A tyrosine on a strand of the Brevibacillus maturase was the most distinctive residue of this site: in the starting antibody Fv, several light-chain side chains gathered around its ring. The effects described here, structures and outcomes alike, come from prediction and may not reflect real binding.

Target sequence: MERDGQAAKGEQELLRLYILFGLLFRAVMADWERMRQVPLKLSYHWLFEELSRWAERQHHRLRRHLRQRGCVLLSARREQGVYVVQYRLRGYVREAVYFIEVLRAECQELVRLWIMQQHVLRQDPGAMGPERHARQIGREEEGEKAT

Starting design: VH: QVQLQQSDAELVKPGASVKISCKASGYSFANDQMHWVKQKPEQGLEWIGYIYPGPSYTKYNEKFKGKATLTADKSSSTAYMQLNSLTSEDSAVYFCKMPEFDYWGQGTTLTVSS VL: DIVMTQSQKFMSTSLGNRVSVTCKASQNINKYLAWFQQKPGQSPKTLIYSASTRASGVPDRFTGSGSGTDFTLTINNVQSEDLAEYFCQQAYTIPWTFGGGTKLEIK

In silico complex, binder last:
């Protein structure tokens, strides 16, 4: 039973990231739609297209990782400043609760990290940057740490 | 290692209120849920609800809304359950527990004597 | 709420025997059923989750079976330390609900 509690902490971090990339994708798509309705001097469609594709790819990869670990998202809802996510882990329905303001700030940090990743790819074309984001979180770490 | 230490047994009169505590150690109290469970003799177990101490978010079994109030003190890593308007039906052993099954408090026996 | 029913409140057996504790759900809960053991004066301990998966440290003489609405905990080669009450719990939806328990006596 001790091991089951420790394993849940790893799945909770993967779930949080999965939620973040899903929210990021939806936010980017909503902002992109809004930008089409406003006369702007420059075109930003490429930015939204690339960012949304990246967010979607990370979201799908994280979903697969969660499923491999027996963790499946069931539903999500907003309640008075929090985001409540219902999921199943090791046969149990459980809930995770996040401050919406914290999730928004973390989504902004993901955009910043994505921009930095584009600079790395241009200066080192052989780098396989997209695979590193989902597993590394902090960007300072070498490879993915075993769990 | 995770440990949950509950307050001592209580003997109280009908109509009173009681506050049961659960002191947690060995994990991040603010970032995980604390659940409460009631066990009456011959009736088994009932889930009361949970508190997520960080955002102070609570969820209750509808059966216990108005009866139980869940709170937490992050600085002391202590969760609390207050039971109001006590009757003999509230006499039970109450457990706090982590979301994982084997992290249970030792139980607090509440006796409401009429 | 999903009602969990354990029709046998008491069971009596002898050392070495095989016993089966049953649990019925009021609706389909897939495999999302857990079994607990509670010895006198102690907190519950998980034996089985997801209907048939033994928790860490649980002897293999405890086995769980069933899905949907009908579930069984089987104890093979009953030992004296198995004197306890056994509960089922559905983990399918909130609120989690428990069976009424089955007390096992060892003659």
């Amino acid at each position: 039973m001790e091991r089951d509690g420790q394993a849940a902490k790893g799945e909770q971090e993967l779930l949080r990231l999965y939620i973040l990339f899903g929210l990021l994708f939806r936010a980017v798509m909503a902002d992109w739609e809004r930008m089409r309705q406003v006369p702007l001097k420059l075109s930003y469609h490429w930015l939204f297209e690339e960012l949304s594709r990246w967010a979607e790819r990370q979201h799908h990869r994280l979903r697969r990782h969660l499923r491999q670990r027996g963790c499946v998202l069931l539903s999500a809802r907003r309640e008075q400043g929090v985001y409540v996510v219902q999921y199943r882990l090791r046969g149990y329905v459980r809930e995770a609760v996040y401050f919406i303001e914290v999730l928004r700030a973390e989504c902004q940090e993901l955009v910043r990290l994505w921009i930095m990743q584009q600079h790395v790819l241009r200066q080192d074309p052989g780098a396989m940057g997209p695979e590193r984001h989902a597993r590394q979180i902090g960007r300072e770490e070498e490879g993915e740490k075993a769990t | 290692q995770v440990q949950l230490q509950q307050s001592d047994a209580e003997l109280v009169k009908p109509g009173a209120s009681v506050k049961i505590s659960c002191k947690a150690s060995g994990y991040s109290f603010a970032n995980d849920q604390m659940h409460w469970v009631k066990q009456k003799p011959e009736q088994g177990l009932e889930w009361i609800g949970y508190i997520y101490p960080g955002p102070s978010y609570t969820k209750y079994n509808e059966k216990f809304k108005g009866k139980a109030t869940l709170t937490a003190d992050k600085s002391s890593s202590t969760a609390y359950m207050q039971l109001n308007s006590l009757t003999s039906e509230d006499s039970a052993v109450y457990f706090c527990k982590m979301p994982e099954f084997d992290y249970w408090g030792q139980g607090t026996t509440l006796t409401v004597s009429s | 709420d999903i009602v969990m029913t354990q029709s046998q409140k008491f069971m009596s057996t002898s050392l070495g025997n095989r016993v089966s504790v049953t649990c019925k759900a009021s609706q389909n809960i897939n495999k999302y059923l857990a079994w607990f053991q509670q010895k006198p004066g102690q907190s519950p301990k998980t034996l089985i989750y997801s209907a048939s998966t033994r928790a860490s440290g649980v002897p293999d003489r405890f086995t769980g079976s069933g899905s949907g609405t009908d579930f069984t905990l089987t104890i093979n080669n009953v030992q004296s330390e198995d004197l306890a009450e056994y509960f089922c719990q559905q983990a399918y939806t909130i609120p989690w609900t428990f069976g009424g328990g089955t007390k096992l006596e060892i003659k």

Residues are numbered sequentially along each chain, not by an antibody scheme. That tyrosine, target Y92, lay against light A34, Q89, A91 and W96. Nearby, heavy E100 formed salt bridges with target R90 and R94, while heavy CDR-H2 covered target E95 and a hydrophobic patch of V82, V84, V97 and F99.

## Trial 1: light S56W

With light S56W, predicted affinity held steady. This CDR-L2 serine had only grazed target M1. The tryptophan packed against target R3 instead, but contact at the rim apparently added little, and the starting design was kept.

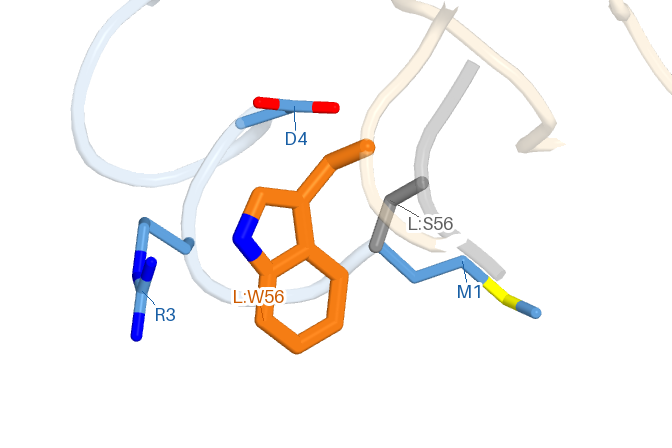
Light S56W near target M1, R3 and D4, with the old side chain gray, the new one orange and target residues blue. Dashes in these pictures mark polar contacts in a single prediction; the discussion ignores those that don't recur across predictions.

## Trial 2: light Y32E

With light Y32E in place, predicted binding fell sharply. The CDR-L1 tyrosine had rested against target R88 and G91, and the variant could not be placed reliably on the target. Glutamate might seem a natural partner for arginine, but the broad ring probably supplied packing that a charge could not replace. The substitution was dropped.

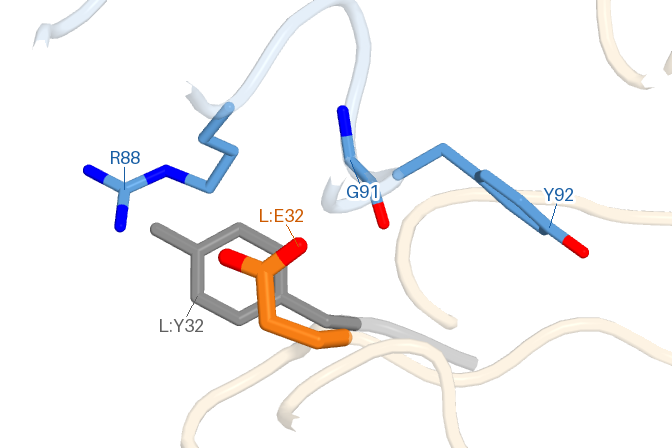
Light Y32E with target R88, G91 and Y92.

## Trial 3: heavy D102L

Heavy D102L left computed affinity greatly diminished and was discarded. This CDR-H3 aspartate had made no lasting contact with the target, yet the variant had no dependable binding pose. The contacts do not explain this, although the aspartate may have supported the loop's shape.

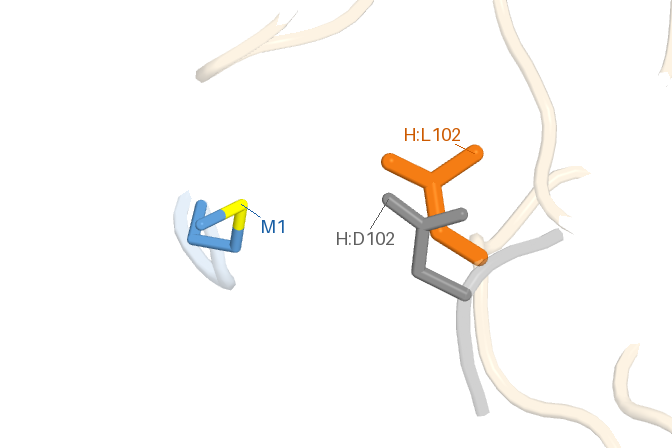
Heavy D102L with target M1.

## Trial 4: heavy Q33E

In silico, the heavy Q33E variant's affinity improved greatly over the starting design. The CDR-H1 glutamine had hydrogen-bonded to the backbone of target E95. Glutamate kept that bond, packed against target R94 and E95, and formed a salt bridge with R94. Heavy D32 also paired with R94, while light W96 lost its hydrogen bond to the target V93 backbone.

The likely lesson is that a side chain of nearly the same shape can add a complementary charge without surrendering its existing bond. This became the best design so far.

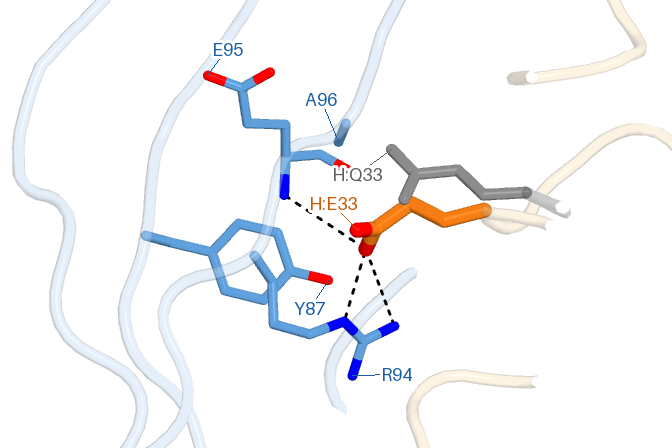
Heavy Q33E with target Y87, R94, E95 and A96.

## Trial 5: heavy G54L and P55T

When the binder carried heavy G54L and P55T, its predicted affinity rose. In CDR-H2, the glycine had brushed target F99, and the leucine lay only lightly against V97, Y98 and F99. The proline had packed on target V97 and F99; threonine extended that packing to V82 and Y98.

Fuller coverage of the hydrophobic patch plausibly helped, though neither substitution was tested alone. Both were carried forward.

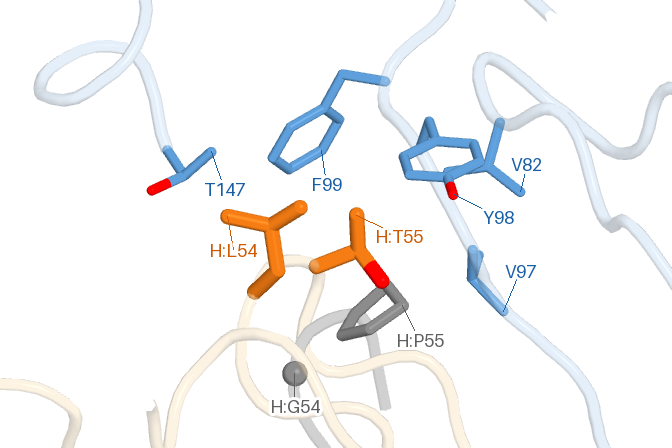
Heavy P55T and G54L with target V82, V97, Y98 and F99.

## Trial 6: light Y92F and T93A

With light Y92F and T93A in place, modelled binding stayed level. Light residue 92, in CDR-L3, hydrogen-bonded to target R88 through its own backbone, so the bond survived removal of the hydroxyl. Light residue 93 merely skimmed target V93 as either threonine or alanine. Neither substitution was kept.

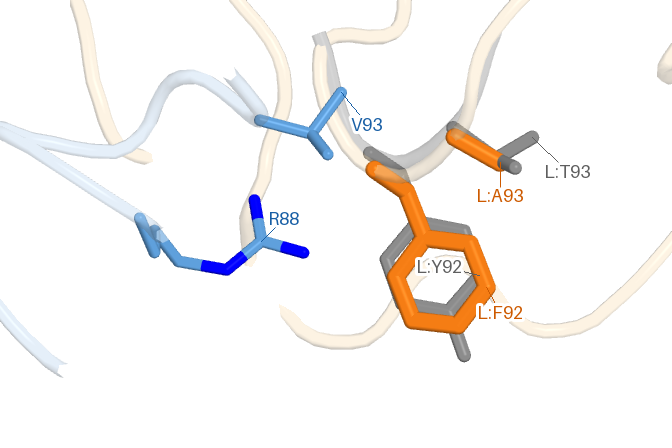
Light Y92F and T93A with target R88 and V93.

## Trial 7: heavy Y27H, Y52W and Y57W, light A91S

The combination of heavy Y27H, Y52W and Y57W with light A91S left predicted affinity far below the best design so far. Heavy Y27 had only grazed target K9, but heavy Y52 had packed on A96 and V97. Heavy Y57 had hydrogen-bonded to target R77 and E79 while covering V82, V84 and V97. Light A91 had packed against target Y92 and made backbone hydrogen bonds to R88 and V93.

No convincing complex emerged, and the set was dropped. Bulkier rings or a hydroxyl beside target Y92 may have spoiled a close fit, but no single cause can be assigned.

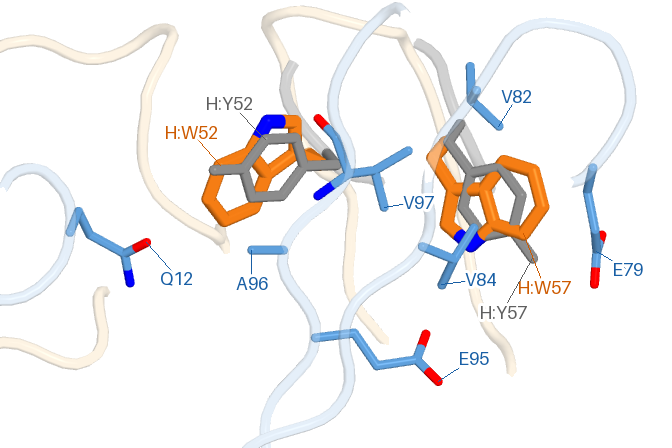
Heavy Y57W and Y52W with target E79, V82, V84, A96 and V97.

## Trial 8: heavy D32L

In silico, the heavy D32L variant's affinity was on par with the best design so far. The CDR-H1 aspartate had hydrogen-bonded to target Q12 and paired with R94; leucine instead packed on the helical residues A8 and Q12. That salt bridge seemed replaceable, perhaps because heavy E33 and E100 still engaged R94. The substitution was not adopted here.

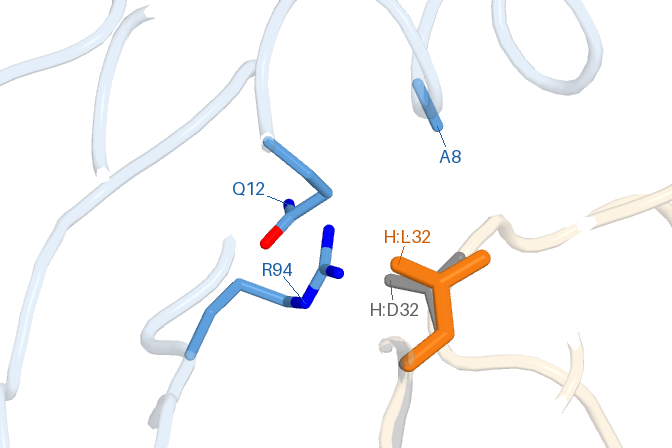
Heavy D32L with target A8, Q12 and R94.

## Trial 9: heavy Y27M and Y103S

When the binder carried heavy Y27M and Y103S, its expected affinity held steady. The tyrosines had just reached target K9 and G5, respectively, and neither replacement kept a stable contact. Heavy F101 gained packing on target Y92. The lost peripheral contacts apparently mattered little in this design, and the pair was set aside.

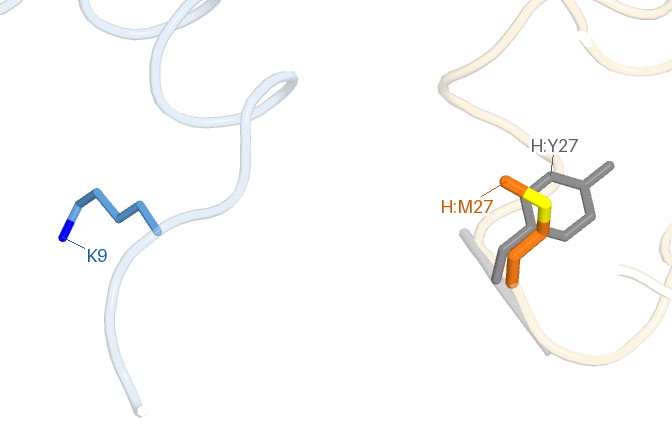
Heavy Y27M with target K9.

## Trial 10: heavy Y52N and F101G

With heavy Y52N and F101G in place, predicted binding fell. Asparagine still packed on target V97 but lost the tyrosine's contact with A96. In CDR-H3, glycine gave up the phenylalanine's packing on target D4 and R90. Heavy E33 also lost its hold on target E95, and heavy T55 its contact with V82.

Removing both rings probably loosened the interface, though their separate effects are unknown. Neither substitution was kept.

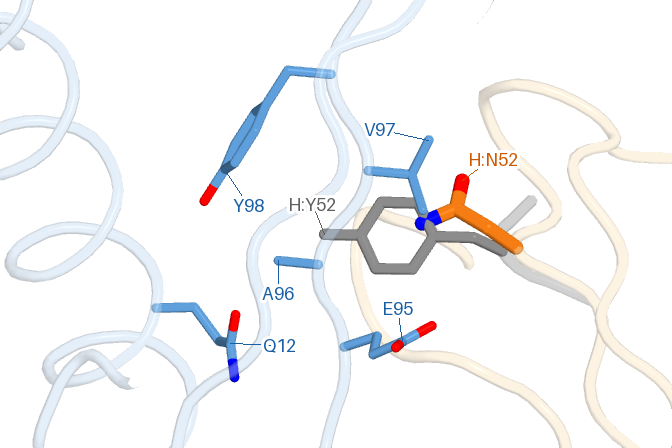
Heavy Y52N with target E95, A96 and V97.

## Trial 11: heavy D32L, P99I and E100D, light W96L

Heavy D32L, P99I and E100D together with light W96L improved computed affinity over the best design so far. Heavy L32 again traded polar bonds for packing on target Q12. In CDR-H3, heavy I99 kept the proline's contact with target R94 and also reached Y92. Heavy D100 preserved the salt bridges to target R90 and R94 and packed on R90 instead of A8, though it lay near the like-charged E11.

Light L96 lost the tryptophan's packing on target Y92 and only brushed V93, while heavy Y103 gained packing and a hydrogen bond with target D4. The isoleucine may have compensated for the missing tryptophan. D32L alone had been neutral, and the other substitutions were not separated, so the gain belongs to the set, which was carried forward.

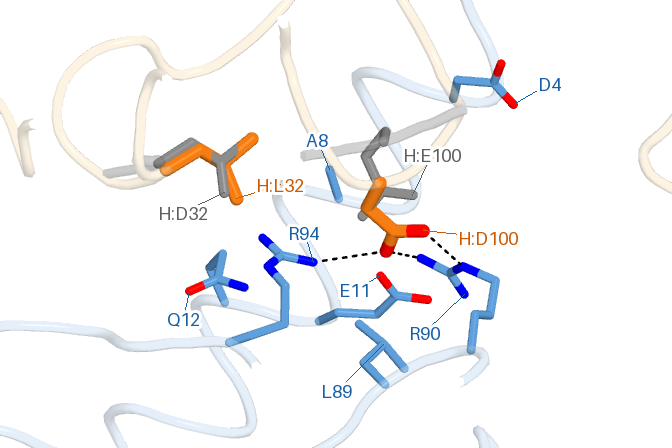
Heavy E100D and D32L with target A8, E11, Q12, R90 and R94.

## Trial 12: heavy E33V, Y52Q and K59N, light Y49T

In silico, affinity with heavy E33V, Y52Q and K59N plus light Y49T declined steeply, leaving no trustworthy pose. Heavy E33 and K59 had formed salt bridges with target R94 and E95, respectively, and neither replacement carried a charge. Heavy Y52 had packed on target A96 and V97, and the light framework residue Y49 on R90. Losing E33 is a plausible contributor given trial 4, but it was not isolated. The set was discarded.

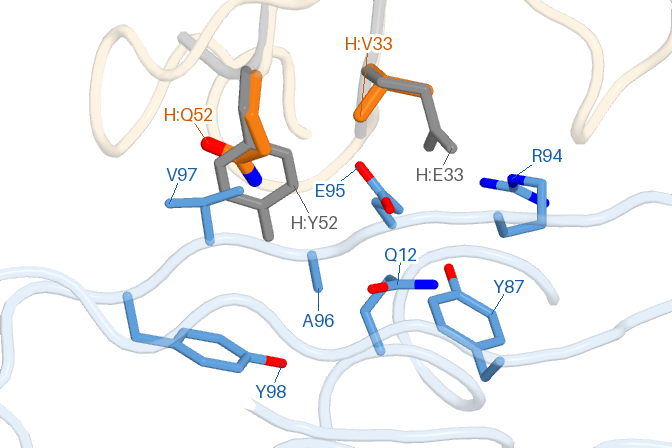
Heavy Y52Q and E33V, laid onto the earlier design's pose, with target R94, E95, A96 and V97.

## Trial 13: light Y49K and S50Q

When the binder carried light Y49K and S50Q, its predicted affinity held steady. Lysine packed on target Y92, whereas the tyrosine had packed on R90. In CDR-L2, glutamine settled against target R90 and G91, which serine had scarcely reached. Light Q89 lost its hydrogen bond to target Y92. Gains and losses seemingly balanced, and the pair was not kept.

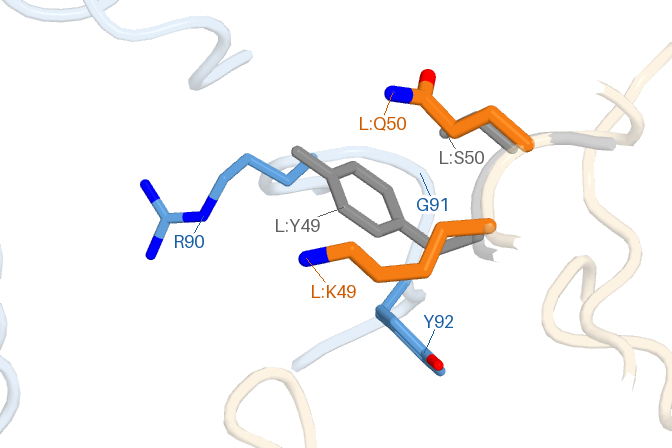
Light S50Q and Y49K with target R90, G91 and Y92.

## Trial 14: light A34L

With light A34L in place, modelled binding stayed level. Both alanine and leucine packed on target Y92 from CDR-L1, suggesting room for a larger side chain but no reward for it. Alanine was retained.

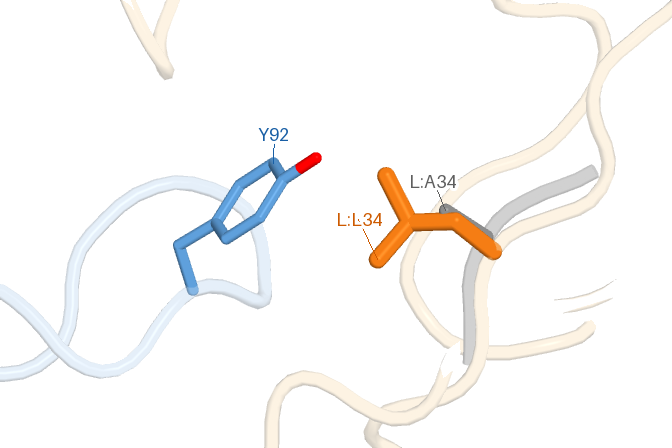
Light A34L with target Y92.

## What this target wants

The best design overall came from trial 11, with a confidently modelled interface and predicted binding far stronger than at the start. It carried heavy D32L, Q33E, G54L, P55T, P99I and E100D, and light W96L.

Final design: VH: QVQLQQSDAELVKPGASVKISCKASGYSFANLEMHWVKQKPEQGLEWIGYIYPLTSYTKYNEKFKGKATLTADKSSSTAYMQLNSLTSEDSAVYFCKMIDFDYWGQGTTLTVSS VL: DIVMTQSQKFMSTSLGNRVSVTCKASQNINKYLAWFQQKPGQSPKTLIYSASTRASGVPDRFTGSGSGTDFTLTINNVQSEDLAEYFCQQAYTIPLTFGGGTKLEIK

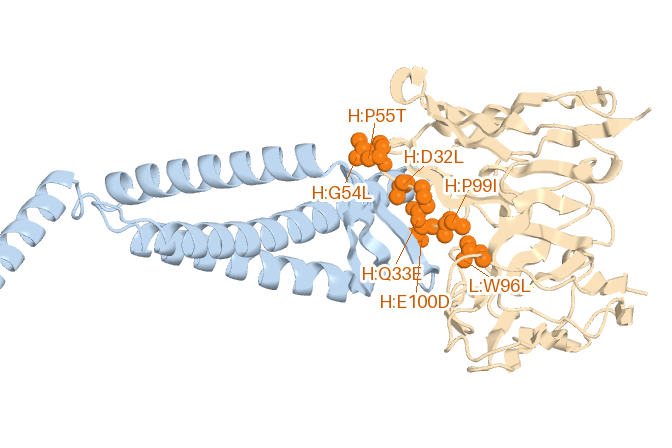
The whole final complex, with the target pale blue, the binder pale orange and side chains that differ from the start as orange spheres.

The predictions favor acidic side chains facing target R94 and R90: glutamate at heavy 33, the clearest single gain, and an acid at heavy 100. They favor enclosing target Y92 with nonpolar residues at heavy 99 and light 34 and 91, alongside light Q89. In the best model, heavy Y50 and K59 met target E95, while heavy Y52, T55 and Y57 covered the patch around V97.

The predictions argue against replacing light Y32 with an acid or heavy D102 with leucine. Changes to heavy Y52, Y57 and F101 also call for caution, although these were tried only in combinations. Extra bulk at light 34 or 56 offered no predicted benefit.